# Reading an antibody interface on an XRE-family regulator

The surface this antibody covers combines helices with neighbouring loops and strands, placing a hydrophobic patch beside lysines and acidic side chains. It belongs to a bacterial DNA-binding transcriptional regulator of the XRE family. All structures here are modelled, and the effects on binding are estimates that no experiment has tested.

Target sequence: MAVSYNKLWKLLIDRNMNKTQLCEKAKISTNAMARLGRNEDVRVEVLTKICVELGCTMDEIMEIIPNQ

Starting antibody Fv: VH: QVQLVQSGAEVKKPGASVKVSCKASGYNIEFGLISWVRQAPGQGIEWMGWIAELFDATNYAQKVQGRVTMTTDRSTSTAYMDLRSLRSDDTAVYYCARERNPGGRRIKEEDQGDVWGQGTTVTVSS VL: DVVMTQSPLSLPVTLGQPASISCRSSQSLLRSSGYNYLNWFQQRPGQSPRRLIYKASNRDSGVPDRFSGSGSGTDFTLKISRVEAEDVGFYYCMQALHSSETFGGGTKVEIK

Numbering runs sequentially along each chain, without an antibody numbering scheme. Antibody residues are marked heavy-chain or light-chain. Each mutant is made from, and compared with, the current lead, initially the starting design.

## Heavy-chain p.Arg100Glu

Is this charge reversal a predicted gain, loss or wash?

Result: A wash, so the lead stays. In CDR-H3, the arginine only grazes target Ile13, Asp14 and Asn16, and glutamate makes no lasting contact. The position seems too peripheral for its charge to matter much.

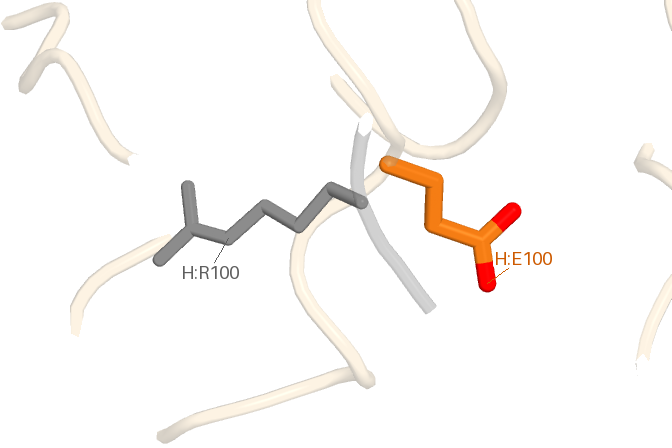
Heavy-chain p.Arg100Glu, with the old side chain gray and the new orange; target residues, blue in close-ups, are too distant to appear here. Throughout, dashed lines are the polar contacts of just the one model drawn; the text goes by what most predictions agree on, which may be fewer bonds.

## Heavy-chain p.Phe55Ile

Does isoleucine here impair predicted binding?

Result: Yes, it does, and the change is dropped. The CDR-H2 phenylalanine lies against target Trp9, Leu12, Ile13, Asn18 and Lys19. Isoleucine keeps all but Asn18 and adds a backbone hydrogen bond to Lys19, while contacts shift elsewhere. Although hydrophobic, it branches near the backbone and may fit this patch less well.

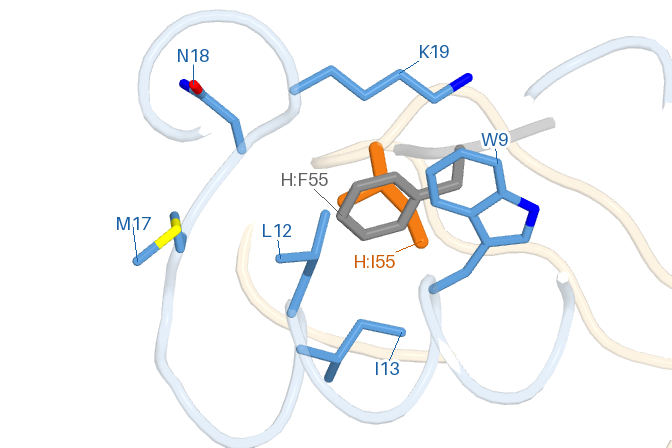
Heavy-chain p.Phe55Ile beside target Trp9, Leu12, Ile13, Asn18 and Lys19.

## Light-chain p.Glu101Asp

Is a shorter acid favourable or unfavourable for modelled binding?

Result: Neither; it looks neutral, and glutamate stays. Both acids form a salt bridge from CDR-L3 to target Lys10, suggesting that this pairing tolerates either length.

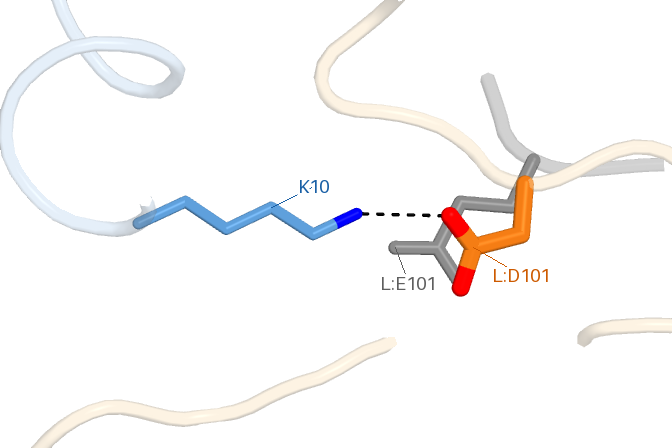
Light-chain p.Glu101Asp beside target Lys10.

## Light-chain p.Leu97Tyr

Does tyrosine here do anything to predicted binding?

Result: Yes, it strengthens it, and this mutant becomes the lead. The CDR-L3 leucine only brushes target Lys7, whereas tyrosine hydrogen-bonds to target Asp59. A long side chain ending in a hydroxyl plausibly suits this acidic spot, even though light-chain Arg31 loses its salt bridge to the same aspartate.

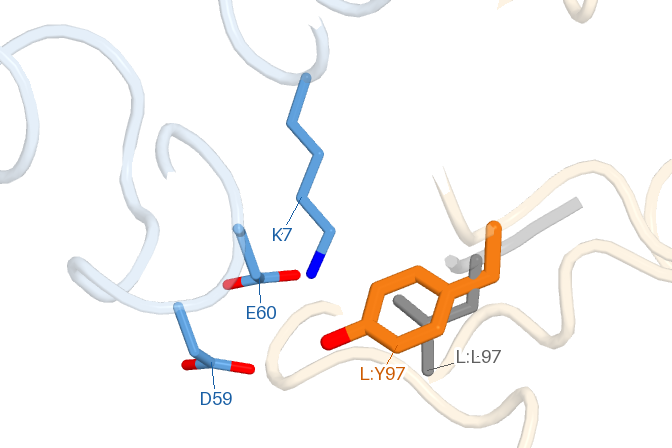
Light-chain p.Leu97Tyr beside target Lys7, Asp59 and Glu60.

## Heavy-chain p.Glu109Thr

Does removing this charge compute as a gain, loss or wash?

Result: A wash, leaving the lead unchanged. Neither residue at this CDR-H3 position steadily touches the target. Heavy-chain Glu99 loses its salt bridge to target Lys10 without evident cost.

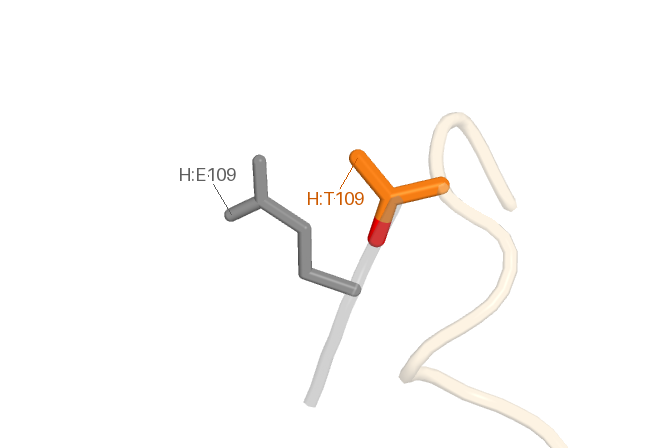
Heavy-chain p.Glu109Thr, with no target residue near enough to draw.

## Heavy-chain p.Ala57Val

Is valine here expected to impair binding?

Result: Yes, predicted binding is impaired, so alanine stays. Both residues rest against target Trp9 from CDR-H2, and the mutant even gains hydrogen bonds to target Lys19 and Asn6 elsewhere. The contacts do not explain the loss, though crowding beside the tryptophan is possible.

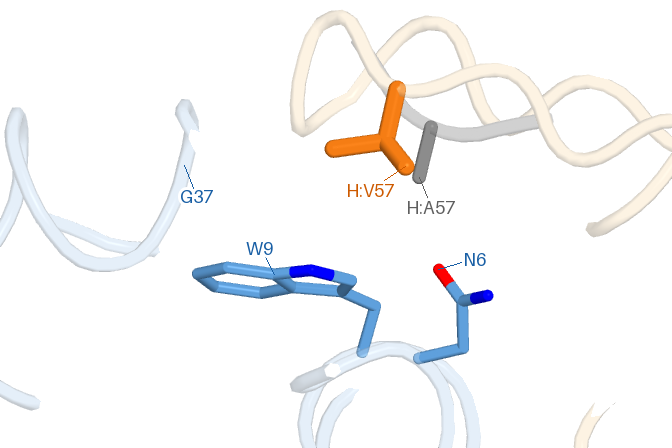
Heavy-chain p.Ala57Val beside target Asn6, Trp9 and Gly37.

## Heavy-chain p.Asp111Ser

Would you call this change favourable or unfavourable for predicted binding?

Result: Neither, and it is not carried forward. Aspartate and serine alike lack a stable target contact at this CDR-H3 position, and the rest of the interface keeps its contacts.

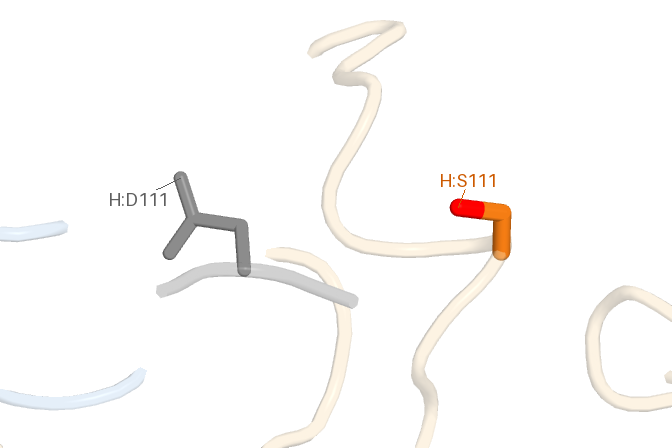
Heavy-chain p.Asp111Ser, with no target residue near enough to draw.

## Light-chain p.Tyr37Lys

Does lysine here affect modelled binding at all?

Result: Yes, it strengthens it, giving a new lead. This CDR-L1 tyrosine hydrogen-bonds to target Glu60 in the starting design but has no steady partner just before this change. Lysine forms a salt bridge with target Asp14, a likely source of the gain. Light-chain Arg31 also pairs with target Glu60, while heavy-chain Glu99 loses its bridge to target Lys10.

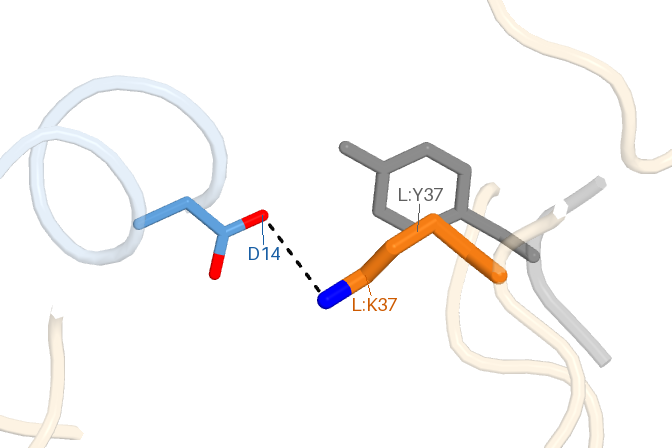
Light-chain p.Tyr37Lys beside target Asp14.

## Heavy-chain p.Ala57Val

With light-chain Lys37 in place, is valine a predicted gain, loss or wash?

Result: A large loss, so alanine again stays. Valine still touches target Trp9, and the same extra hydrogen bonds appear, but heavy-chain Leu33 now loses contact with target Lys10. A penalty in both backgrounds suggests little room for a branched side chain.

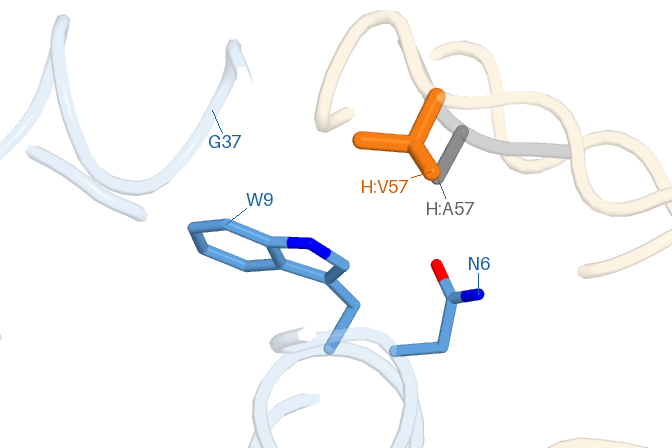
Heavy-chain p.Ala57Val with target Asn6, Trp9 and Gly37.

## Light-chain p.Ala96Gln

Does glutamine here impair computed binding?

Result: Yes, severely, and the change is dropped. The CDR-L3 alanine makes a backbone hydrogen bond to target Lys10, which glutamine scarcely touches. Light-chain His98 also loses its backbone bond to that lysine, and light-chain Ser32 and Tyr97 lose contacts with target Glu60. The extra bulk probably unsettles both loops.

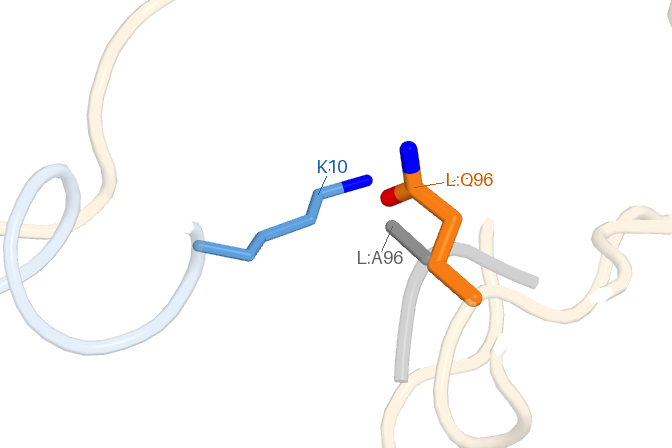
Light-chain p.Ala96Gln beside target Lys10.

## Light-chain p.Ala96Ser

Is serine at the same position favourable or unfavourable?

Result: Neither; predicted binding is about the same, and alanine stays. Serine preserves the backbone hydrogen bond to target Lys10, consistent with small size mattering more here than polarity.

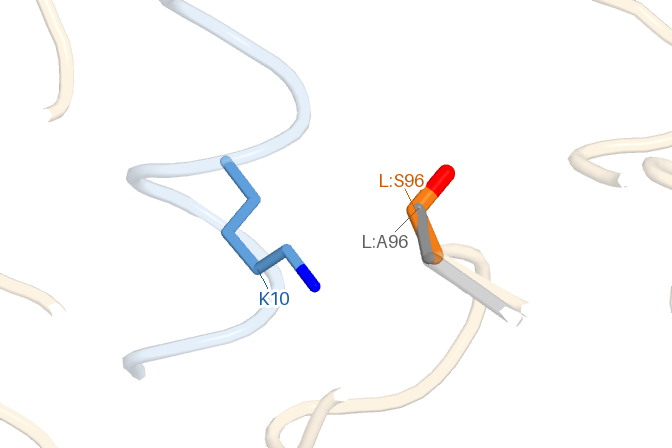
Light-chain p.Ala96Ser beside target Lys10.

## Light-chain p.Ser32Asp

Does aspartate here do anything to expected binding?

Result: Yes, it weakens it, so serine stays. The CDR-L1 serine hydrogen-bonds to target Glu60 through both backbone and side chain. Aspartate instead bonds to and rests against target Thr57, with its negative charge close to Glu60. Repulsion and the lost bonds probably outweigh the new contact.

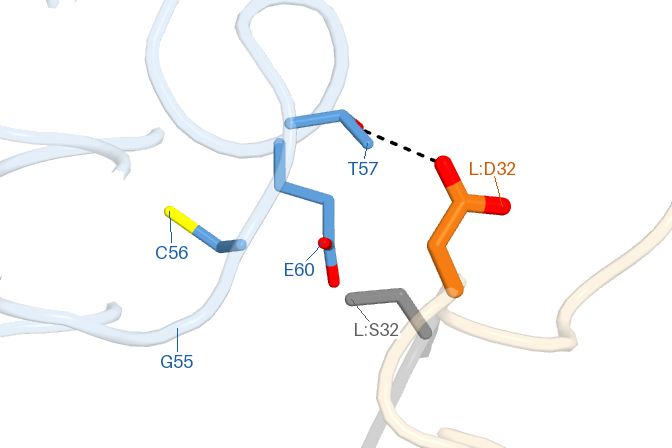
Light-chain p.Ser32Asp beside target Gly55, Cys56, Thr57 and Glu60.

## Light-chain p.Tyr97Val

Gain, loss or wash: what is predicted for valine here?

Result: A loss, and tyrosine is kept. Valine gives up the hydrogen bond to target Asp59 and the packing against target Glu60, merely skimming target Lys7. Like the original leucine, it lacks the reach and hydroxyl that appear useful here.

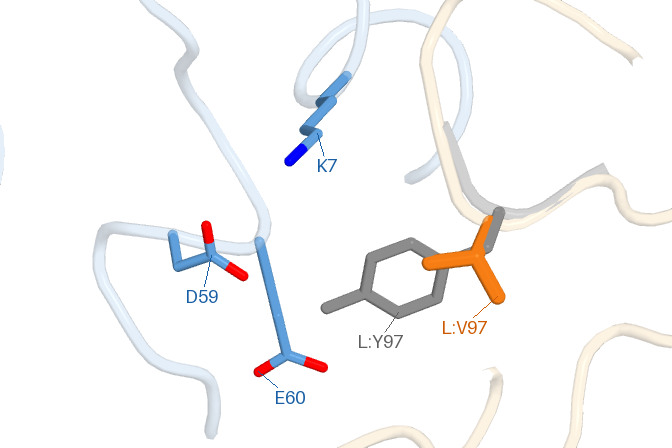
Light-chain p.Tyr97Val beside target Lys7, Asp59 and Glu60.

## Heavy-chain p.Leu54Ser

Does this smaller side chain impair modelled binding?

Result: No; it is left intact, and the lead is unchanged. Serine loses the CDR-H2 leucine's contact with target Asn18. Heavy-chain Phe31 meanwhile settles against target Ile13 and Asn16, which may compensate.

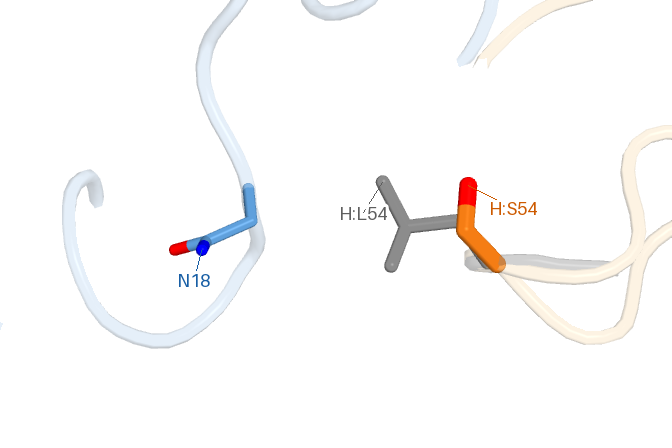
Heavy-chain p.Leu54Ser beside target Asn18.

## Heavy-chain p.Phe55Met

Is methionine here favourable or unfavourable for predicted binding?

Result: Neither; it looks neutral, and phenylalanine stays. Methionine covers target Trp9, Leu12, Ile13 and Lys19, loses Asn18 and gains a backbone hydrogen bond to Lys19. Isoleucine does the same yet fares worse, so these contacts cannot explain the difference. A flexible, unbranched chain may follow the surface better.

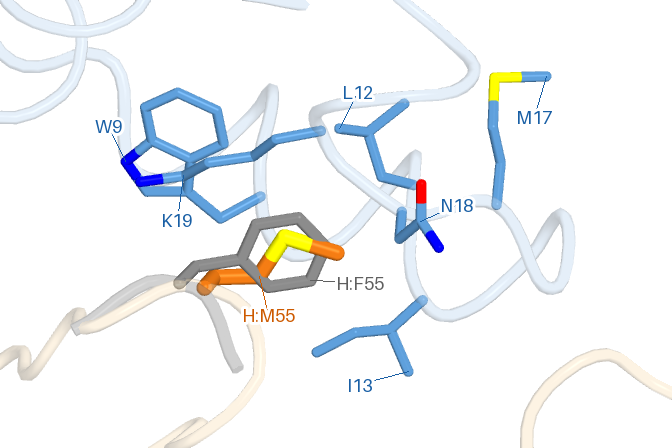
Heavy-chain p.Phe55Met beside target Trp9, Leu12, Ile13, Asn18 and Lys19.

## Heavy-chain p.Leu54Arg

Does arginine here alter computed binding at all?

Result: Not really, so leucine stays. Arginine keeps the contact with target Asn18 and adds a hydrogen bond to the backbone of target Met17. With serine also tolerated, the position seems permissive, and an added bond need not bring a gain.

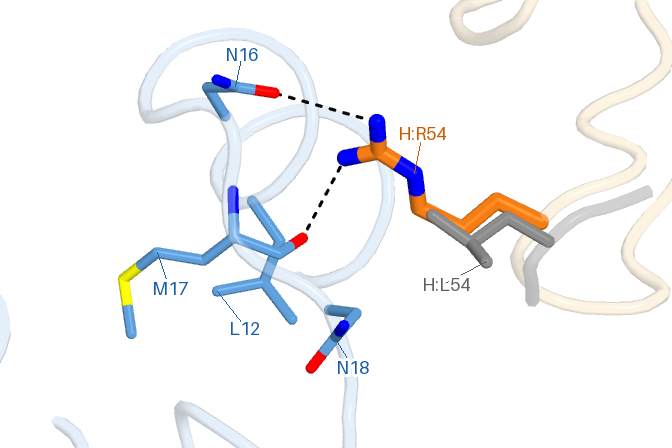
Heavy-chain p.Leu54Arg beside target Leu12, Asn16, Met17 and Asn18.

## Light-chain p.Ser99Glu

Is glutamate here a predicted gain, loss or wash?

Result: A loss, and serine is kept. The CDR-L3 serine hydrogen-bonds to target Glu63. Glutamate bonds to target Ser4 and Asn6, touches Ile65 and makes a backbone bond to Glu63, but brings like charges together there. Other light-chain contacts with target Glu60 rearrange, and light-chain His98 loses its bond to target Lys10. Repulsion and these shifts may outweigh the additions.

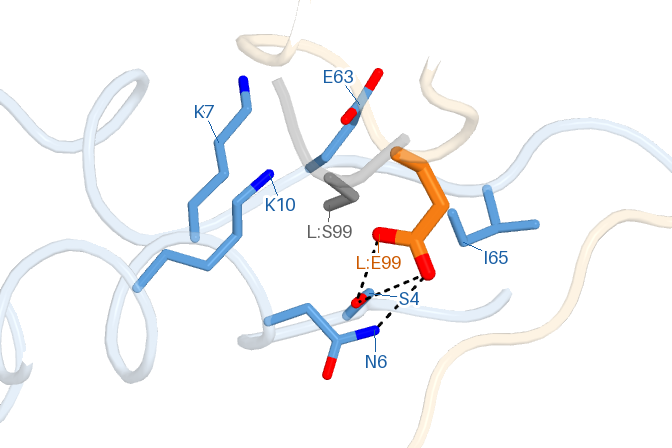
Light-chain p.Ser99Glu beside target Ser4, Asn6, Lys7, Lys10, Glu63 and Ile65.

## The final design and what this target wants

The best design overall carries light-chain p.Leu97Tyr and p.Tyr37Lys. Its predicted binding is far better than the starting design's, and its interface is modelled with confidence.

Final antibody Fv: VH: QVQLVQSGAEVKKPGASVKVSCKASGYNIEFGLISWVRQAPGQGIEWMGWIAELFDATNYAQKVQGRVTMTTDRSTSTAYMDLRSLRSDDTAVYYCARERNPGGRRIKEEDQGDVWGQGTTVTVSS VL: DVVMTQSPLSLPVTLGQPASISCRSSQSLLRSSGYNKLNWFQQRPGQSPRRLIYKASNRDSGVPDRFSGSGSGTDFTLKISRVEAEDVGFYYCMQAYHSSETFGGGTKVEIK

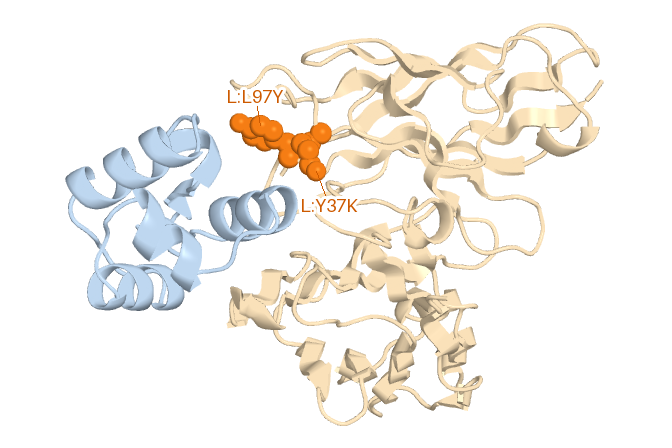
The final complex, with the target pale blue, the antibody pale orange and the changed side chains as orange spheres.

On the hydrophobic patch around target Trp9, Leu12 and Ile13, the predictions favour phenylalanine or methionine at heavy-chain 55 and a small alanine at heavy-chain 57. Target Lys10 is held by heavy-chain Leu33 and Trp50, backbone bonds from light-chain 96 and 98, and an acid at light-chain 101. Alanine or serine suits light-chain 96.

For the target's acids, the predictions favour positive charge or hydrogen-bond donors: light-chain Lys37 for Asp14, light-chain Tyr97 for Asp59, light-chain Arg31 and Ser32 for Glu60, and light-chain Ser99 for Glu63. Heavy-chain 54, 100, 109 and 111 tolerate the changes tried.

The predictions argue against isoleucine at heavy-chain 55, valine at heavy-chain 57, bulk at light-chain 96, aliphatic side chains at light-chain 97, and acids at light-chain 32 or 99, where the target is already negative.